The starting design is an 88-residue minibinder that lays its third and fourth helices against a helical face of the target, a GatB/YqeY domain-containing protein from Chloroflexota. All structures and binding changes described here come from computer modelling, not from measurement.

Target sequence (possibly one domain of the protein): MEAVLKQRIQDELKAALRSGDEARKNVLRLLVAQIKNAEVEARTDGRGGVLSDSDILMLVRREIKQHEESLLEAQSAGRADLVAQQRAELDVLKEFLPKQLSREEIVALAKQVIQELHATSPKQHGQVMKALQPKVKDIADGKLVNEVVRELLG

Starting binder: MSREAREIRRRLERALREAGDDPEALRDGLERIEAETESLDDLVDMLEVVMAEVHQGGGFTLPPAAQDALNDFVDEVFLRRADEEERR

Structure prediction before any mutation:
Amino acid sequence: MEAVLKQRIQDELKAALRSGDEARKNVLRLLVAQIKNAEVEARTDGRGGVLSDSDILMLVRREIKQHEESLLEAQSAGRADLVAQQRAELDVLKEFLPKQLSREEIVALAKQVIQELHATSPKQHGQVMKALQPKVKDIADGKLVNEVVRELLG
Amino acid sequence: MSREAREIRRRLERALREAGDDPEALRDGLERIEAETESLDDLVDMLEVVMAEVHQGGGFTLPPAAQDALNDFVDEVFLRRADEEERR
């Protein structure tokens, strides 16, 4: 199966280059490079040179984390121009994530896990998070999930 | 990776090292590599690899002005590749 996400990223880069959309150019140029590098590494390791959409989503999530760190640094430095740039780039990156769970959907899943584990104490936060992670991977913000679990156990 | 692609990659890495913090020298070196490269596809592929290495910080930490020069050059090459693909 061809990687649908790779083709979409490549097509959107071409469009961004033509329109001059700086935030999109910056993000998509970087994603294309990271996909190429991962493909080269996979071929060298004998795993084949084709990344799945799941592999590409992992690259996207890694870039989101790095951009979130850069956003915090820009905020600390009082650089409003860099803050705006980082937020614009984060918005572009997040377009490639699958549909995200609402807060209410996260609460429902967390309650289900808490019930299954018979969790009653904030000390069990790590246990609940470990069990919840596979249910919310790729489809929920980890900060929001963590916040919900703390509220429910708290 | 082909022998030709490895040579392009080596030349790109050398241009980055030799330019230091001089964006004009970097741009000149990159344009020389482009002019001497027969395969636009190979050039694009190796630019992608080198950009990923620079982003990861693996021995190629570029000053901001040099990073901007690299990005501008890459955007021009990628756009040229995209234009050629549409003409096929």

On binder helix 3, Asp45 and Glu48 meet target Lys36, Met51 and Ala52 flank target Ala33, and His55 hydrogen-bonds to target Glu63 and Gln66. On helix 4, Phe78 touches target Leu13, while Asp75, Asp83, Glu85 and Glu86 form salt bridges with target lysines and arginines. Mutations are always in the binder, and each mutant is built on and compared with the current lead, initially the starting design.

What happens with Asp45Met, which replaces a helix 3 residue salt-bridged to target Lys36?

Prediction: The mutant ranks far worse. Met45 only grazes Lys36, and its neutral side chain cannot pair with the lysine's charge. The lost salt bridge is the likely cost.

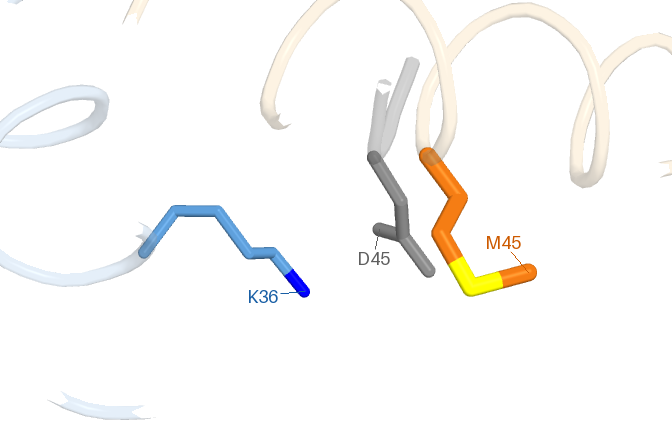
Asp45Met beside target Lys36, with the old side chain gray, the new one orange and target residues blue, as in all the close-ups. In every panel, a dashed line is a polar contact in that particular model; only those that persist from model to model count as bonds in the text.

How does Met51Ile fare, at a helix 3 position resting against target Arg29 and Ala33?

Prediction: It ranks better and becomes the current lead. Ile51 touches the same residues, while binder Asn71 gains a hydrogen bond to Arg29 and binder Val49 loses touch with target Lys36. The shorter, less flexible isoleucine may fill this space with less loss of freedom on binding.

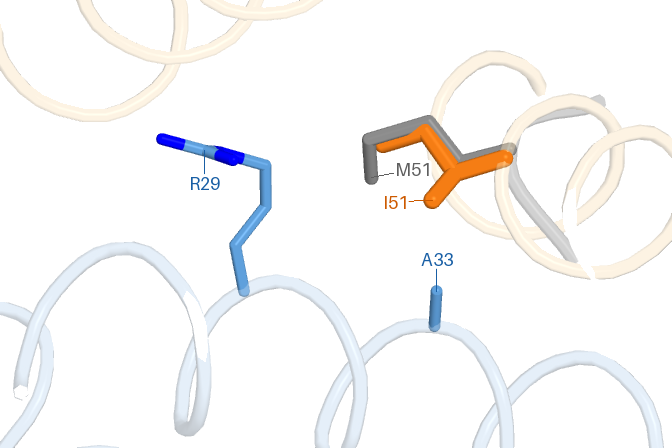
Met51Ile with target Arg29 and Ala33.

What does Leu79Tyr do on helix 4, where the leucine lies against target Arg18?

Prediction: The result is far worse, and the mutation is dropped. The model cannot place this binder reliably, so there are no new contacts to interpret. A large, rigid aromatic ring may not fit where leucine does.

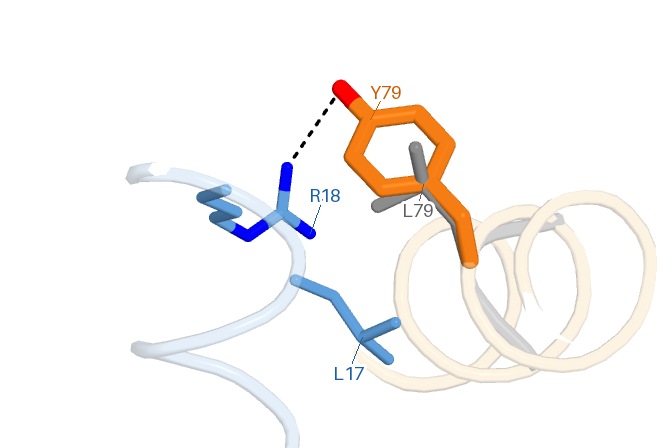
Leu79Tyr with target Leu17 and Arg18.

What comes of Glu48Gln/Val77Ala? Glu48 lies across target Val32, Ala33 and Lys36, while Val77, on helix 4, makes no consistent contact with the target.

Prediction: The pair ranks better, and both mutations join Ile51 in the current lead. Gln48 keeps the same neighbors, and Ala77 stays clear of the target. Binder Phe78 now also reaches target Lys14 and Leu17, and binder Glu86 gains a salt bridge to Lys14. Target Arg29 loses its contacts with binder Ile51 and Val74 and its hydrogen bond to Asn71. Helix 4 may be settling more favorably, but neither mutation can be credited alone.

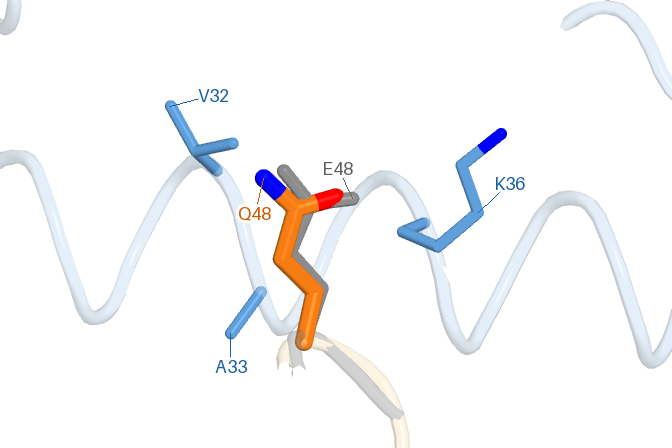
Glu48Gln with target Val32, Ala33 and Lys36.

What is the effect of Asp83Glu, which lengthens a helix 4 acid paired with target Arg18?

Prediction: The ranking hardly moves, so the lead keeps Asp83. Glu83 makes only marginal contact with Arg18. That salt bridge seems dispensable, perhaps because binder Glu86 also pairs with this arginine.

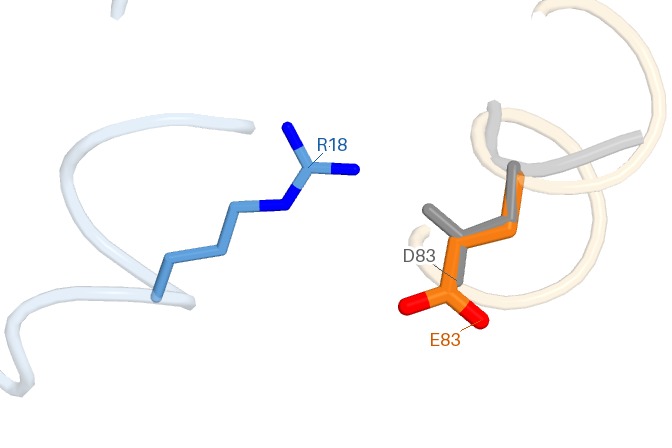
Asp83Glu with target Arg18.

How does Asp42Glu turn out, at a helix 3 position with no regular target partner?

Prediction: It ranks about the same and is not kept. Glu42 finds no partner either, and preserving the charge away from the interface probably changes little that the target encounters.

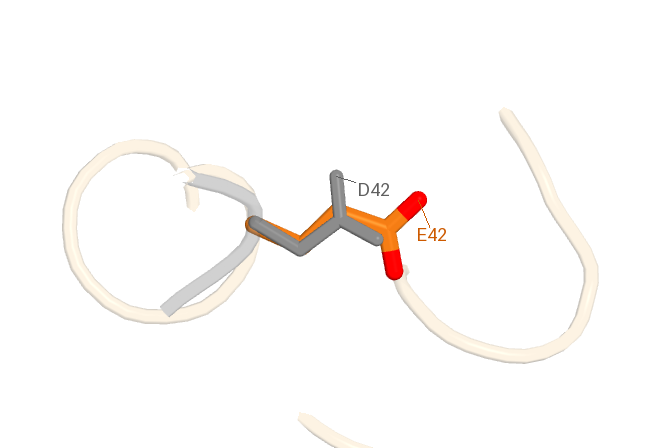
Asp42Glu, with no target residue near enough to draw.

What follows from Gln48Glu/Asn71Asp? Gln48 touches target Val32, Ala33 and Lys36, and Asn71, on helix 4, sits against target Arg29.

Prediction: This mutant ranks worse, and the lead stands. Glu48 retains those contacts, Asp71 forms a salt bridge with Arg29, and binder Ile51 and Val74 touch that arginine again. The added contacts do not explain the decline. Stripping water from partly buried charges may cost more than the new pairing returns, though either mutation could be responsible.

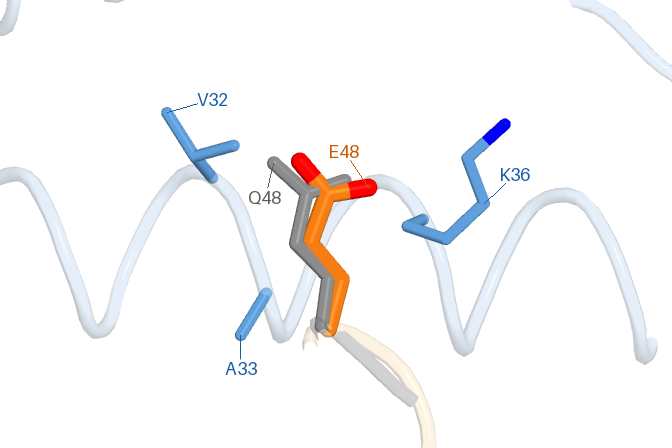
Gln48Glu with target Val32, Ala33 and Lys36.

What does Asp45Tyr/Gln48Val bring? Asp45 pairs with target Lys36, and Gln48 spans target Val32, Ala33 and Lys36.

Prediction: The ranking is far worse, with no dependable binding arrangement, and both mutations are discarded. Removing the charge at 45 while shortening the side chain at 48 plausibly leaves Lys36 poorly held, but this mutant cannot separate the effects.

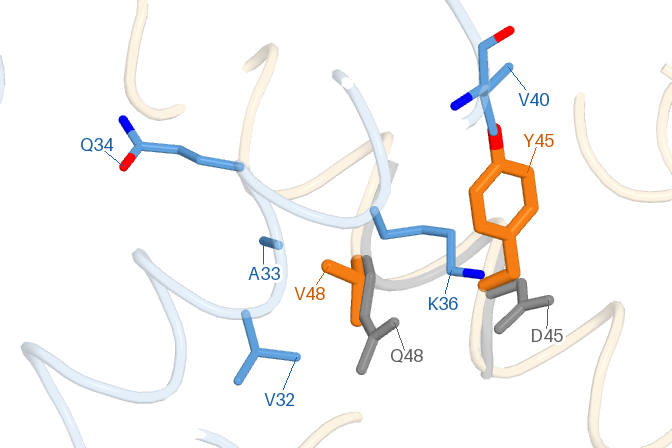
Asp45Tyr/Gln48Val laid onto the earlier design's pose, with target Val32, Ala33, Gln34, Lys36 and Val40.

How does the binder respond to Gly59Glu, in a loop position without lasting target contact?

Prediction: There is little change, and Gly59 stays. Glu59 also fails to engage the target. An extra acid apparently offers little without a positive partner in reach.

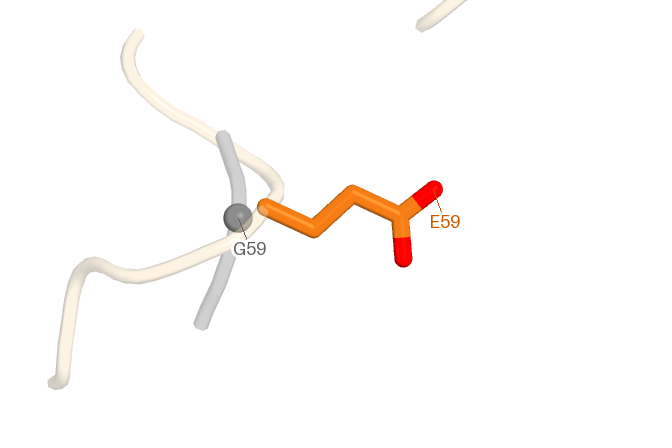
Gly59Glu, with no target residue close enough to show.

What happens with Phe78His/Asp83Glu? Phe78 nestles against target Leu13, Lys14 and Leu17, and Asp83 pairs with target Arg18.

Prediction: The mutant ranks about level with the lead and is not adopted. His78 keeps the leucines but loses Lys14, and Glu83 only brushes Arg18. Binder Glu85 takes over the Lys14 salt bridge from Glu86, binder Gln48 hydrogen-bonds to the backbone of target Val32, and binder Val74 touches target Arg29. Since Asp83Glu alone changes little, histidine seems an adequate ring at 78, possibly helped by these adjustments.

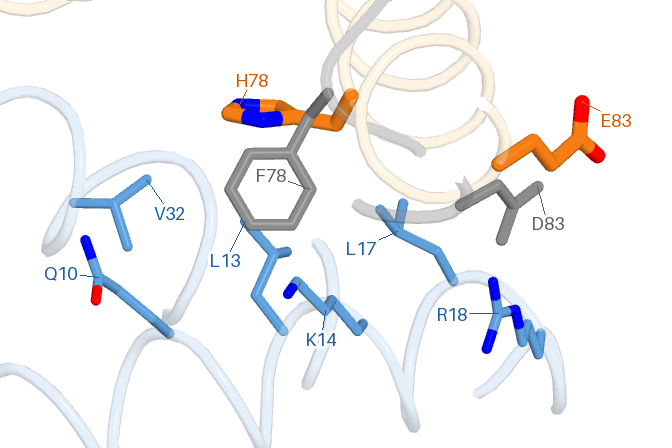
Phe78His/Asp83Glu with target Gln10, Leu13, Lys14, Leu17, Arg18 and Val32.

Where does Asp45Trp/Glu86Arg land? Asp45 is salt-bridged to target Lys36, and Glu86, on helix 4, to target Lys14 and Arg18.

Prediction: It ranks far worse and is set aside. Trp45 lies against target Lys36 and Val40 and hydrogen-bonds to Asn37, but Arg86 has no stable partner. The binder shifts: Gln48 leaves Lys36, and Ile51 and Ala52 leave target Ala33 for Arg29 and Leu30, respectively. Lost salt bridges, added bulk and a positive charge near basic residues could all contribute.

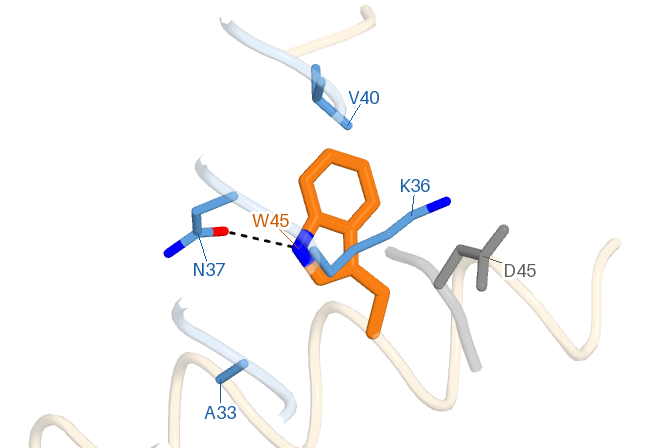
Asp45Trp with target Ala33, Lys36, Asn37 and Val40.

What does Asp75Glu do on helix 4, where the aspartate touches target Leu17 and pairs with target Arg29?

Prediction: The ranking comes out far worse, so Asp75 remains. Glu75 keeps those interactions and adds a salt bridge to target Lys25, while binder Ile51 regains Arg29. The contacts do not account for the drop. The longer acid may be strained in a space that suits aspartate.

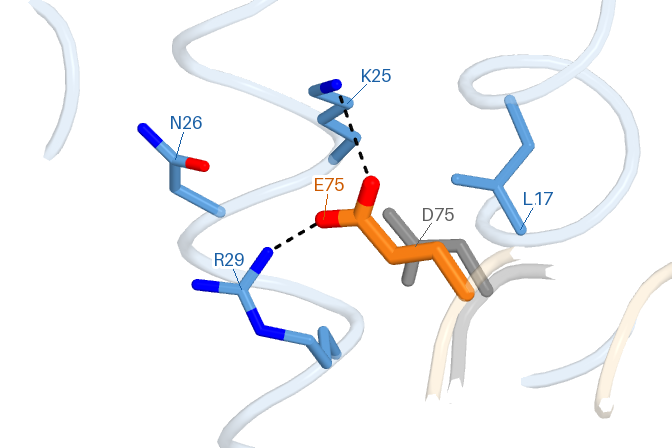
Asp75Glu with target Leu17, Lys25, Asn26 and Arg29.

How does Ala82Val fare, at a helix 4 position touching target Lys14?

Prediction: The ranking is essentially unchanged, and the lead keeps alanine. Val82 touches the same lysine, suggesting room for a slightly larger side chain but little for it to gain.

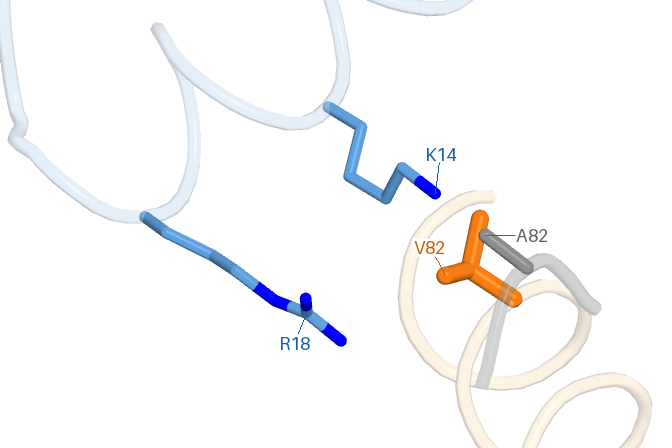
Ala82Val with target Lys14 and Arg18.

What comes of Gln48Val alone, replacing the residue that covers target Val32, Ala33 and Lys36?

Prediction: It ranks far worse and is not retained. Val48 touches Val32 and Ala33 but falls short of Lys36. Along helix 3, Ile51 loses target Ala33, Ala52 loses target Asn37, and His55 loses its hydrogen bond to target Glu63. Binder Asp75 gains a salt bridge to target Lys25, apparently too little to compensate. A short, branched side chain probably seats helix 3 poorly, and could by itself explain the Asp45Tyr/Gln48Val result.

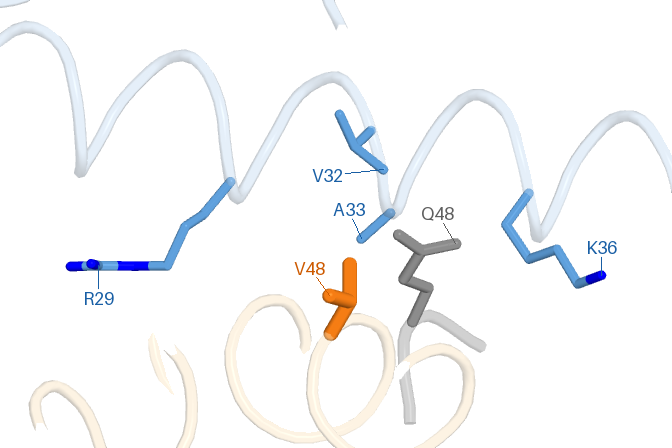
Gln48Val with target Arg29, Val32, Ala33 and Lys36.

What is the effect of Gly59Arg, at the loop position that has no steady partner on the target?

Prediction: The mutant ranks much like the lead, which stays in place. Arg59 makes no consistent contact, and binder Glu86 loses its salt bridge to target Lys14 without evident cost. Position 59 accepts either charge, probably because it lies outside the interface.

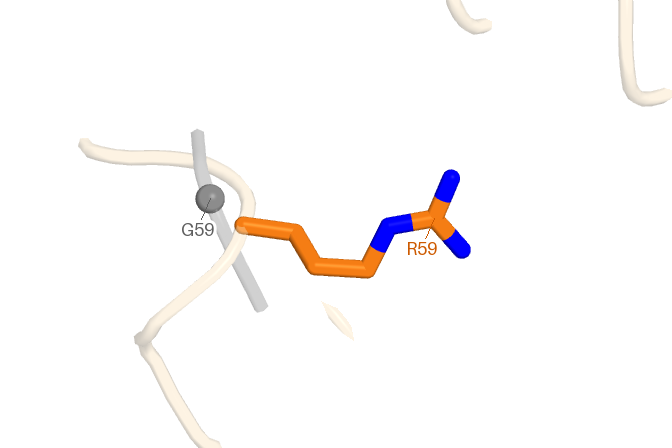
Gly59Arg, with no target residue within drawing range.

How does Gln48Met/Ile51Thr turn out? Gln48 contacts target Val32, Ala33 and Lys36, and Ile51 contacts Ala33.

Prediction: No clear difference emerges, and neither mutation is carried forward. Met48 and Thr51 preserve those contacts, and binder Val74 touches target Arg29. Methionine may supply the reach that valine lacks at 48, while threonine shares isoleucine's branching near the backbone. Opposing effects could also be cancelling.

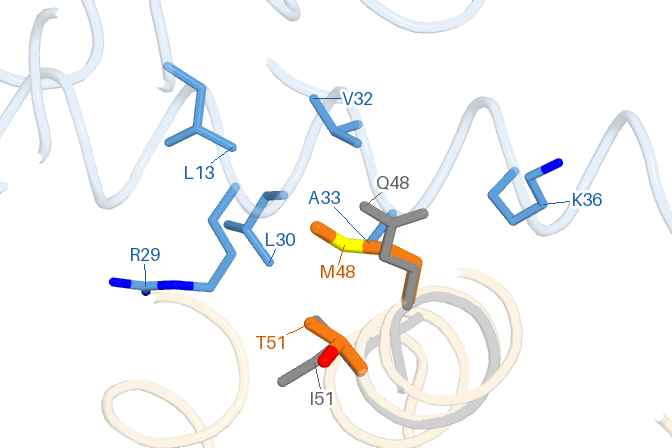
Gln48Met/Ile51Thr with target Leu13, Arg29, Leu30, Val32, Ala33 and Lys36.

What happens with Asn71Gln, which lengthens the helix 4 amide next to target Arg29?

Prediction: This mutant ranks far worse, leaving the lead unchanged. Gln71 still touches Arg29, and binder Val49 picks up target Lys36. However, binder Gln48 and Ile51 lose target Ala33, and His55 loses its hydrogen bond to target Glu63. The extra length may nudge neighboring helix 3 out of position.

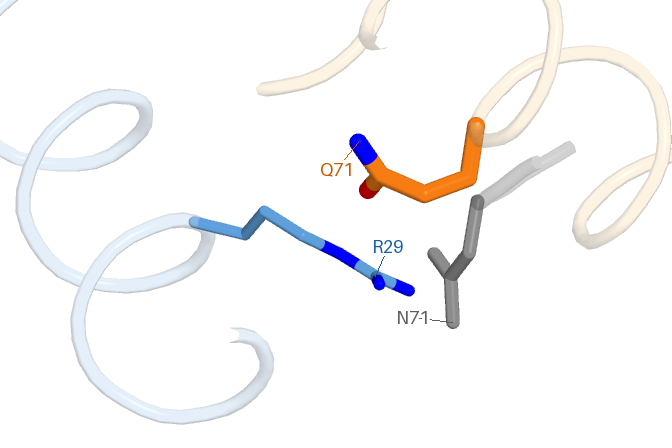
Asn71Gln with target Arg29.

The best design overall carries Glu48Gln/Met51Ile/Val77Ala. It is predicted to rank far better than the starting design, and its interface is modelled with confidence.

Final binder: MSREAREIRRRLERALREAGDDPEALRDGLERIEAETESLDDLVDMLQVVIAEVHQGGGFTLPPAAQDALNDFVDEAFLRRADEEERR

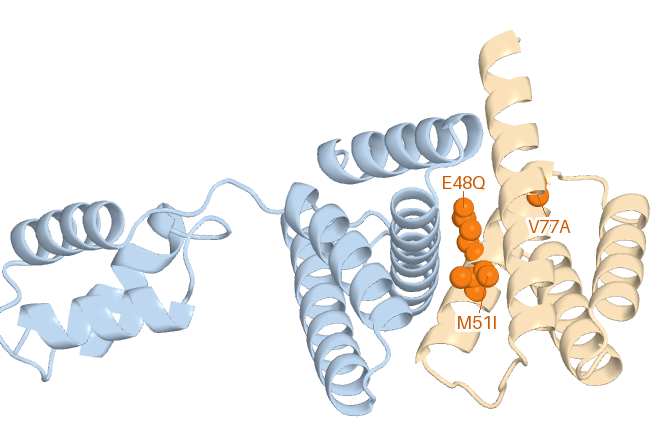
The final complex, with the target pale blue, the binder pale orange and the side chains that differ from the start as orange spheres.

For this target, the predictions favor a binder that fits closely over exposed nonpolar residues and meets the surrounding positive charges with well-placed acids. On helix 3, they favor aspartate at 45 for target Lys36, and a long, unbranched side chain at 48 that spans target Val32, Ala33 and Lys36, with glutamine the choice in the best design. Isoleucine is preferred to methionine at 51, against target Ala33. Ala52 and the hydrogen-bonding His55 complete this side, though neither is varied.

On helix 4, the predictions favor the short polar residues Asn71 and Asp75 at target Arg29, a ring at 78 over target Leu13 and Leu17, and leucine at 79. Asp83 and Glu86 meet the basic patch of target Lys14 and Arg18, although the salt bridge from 83 appears optional. Positions 42, 59, 82 and 83 tolerate the substitutions tried, without benefit.

The predictions argue against losing the acid at 45, placing valine at 48 or tyrosine at 79, and lengthening the side chains at 71 or 75. Near target Arg29 especially, a side chain of suitable length appears to matter more than an added salt bridge.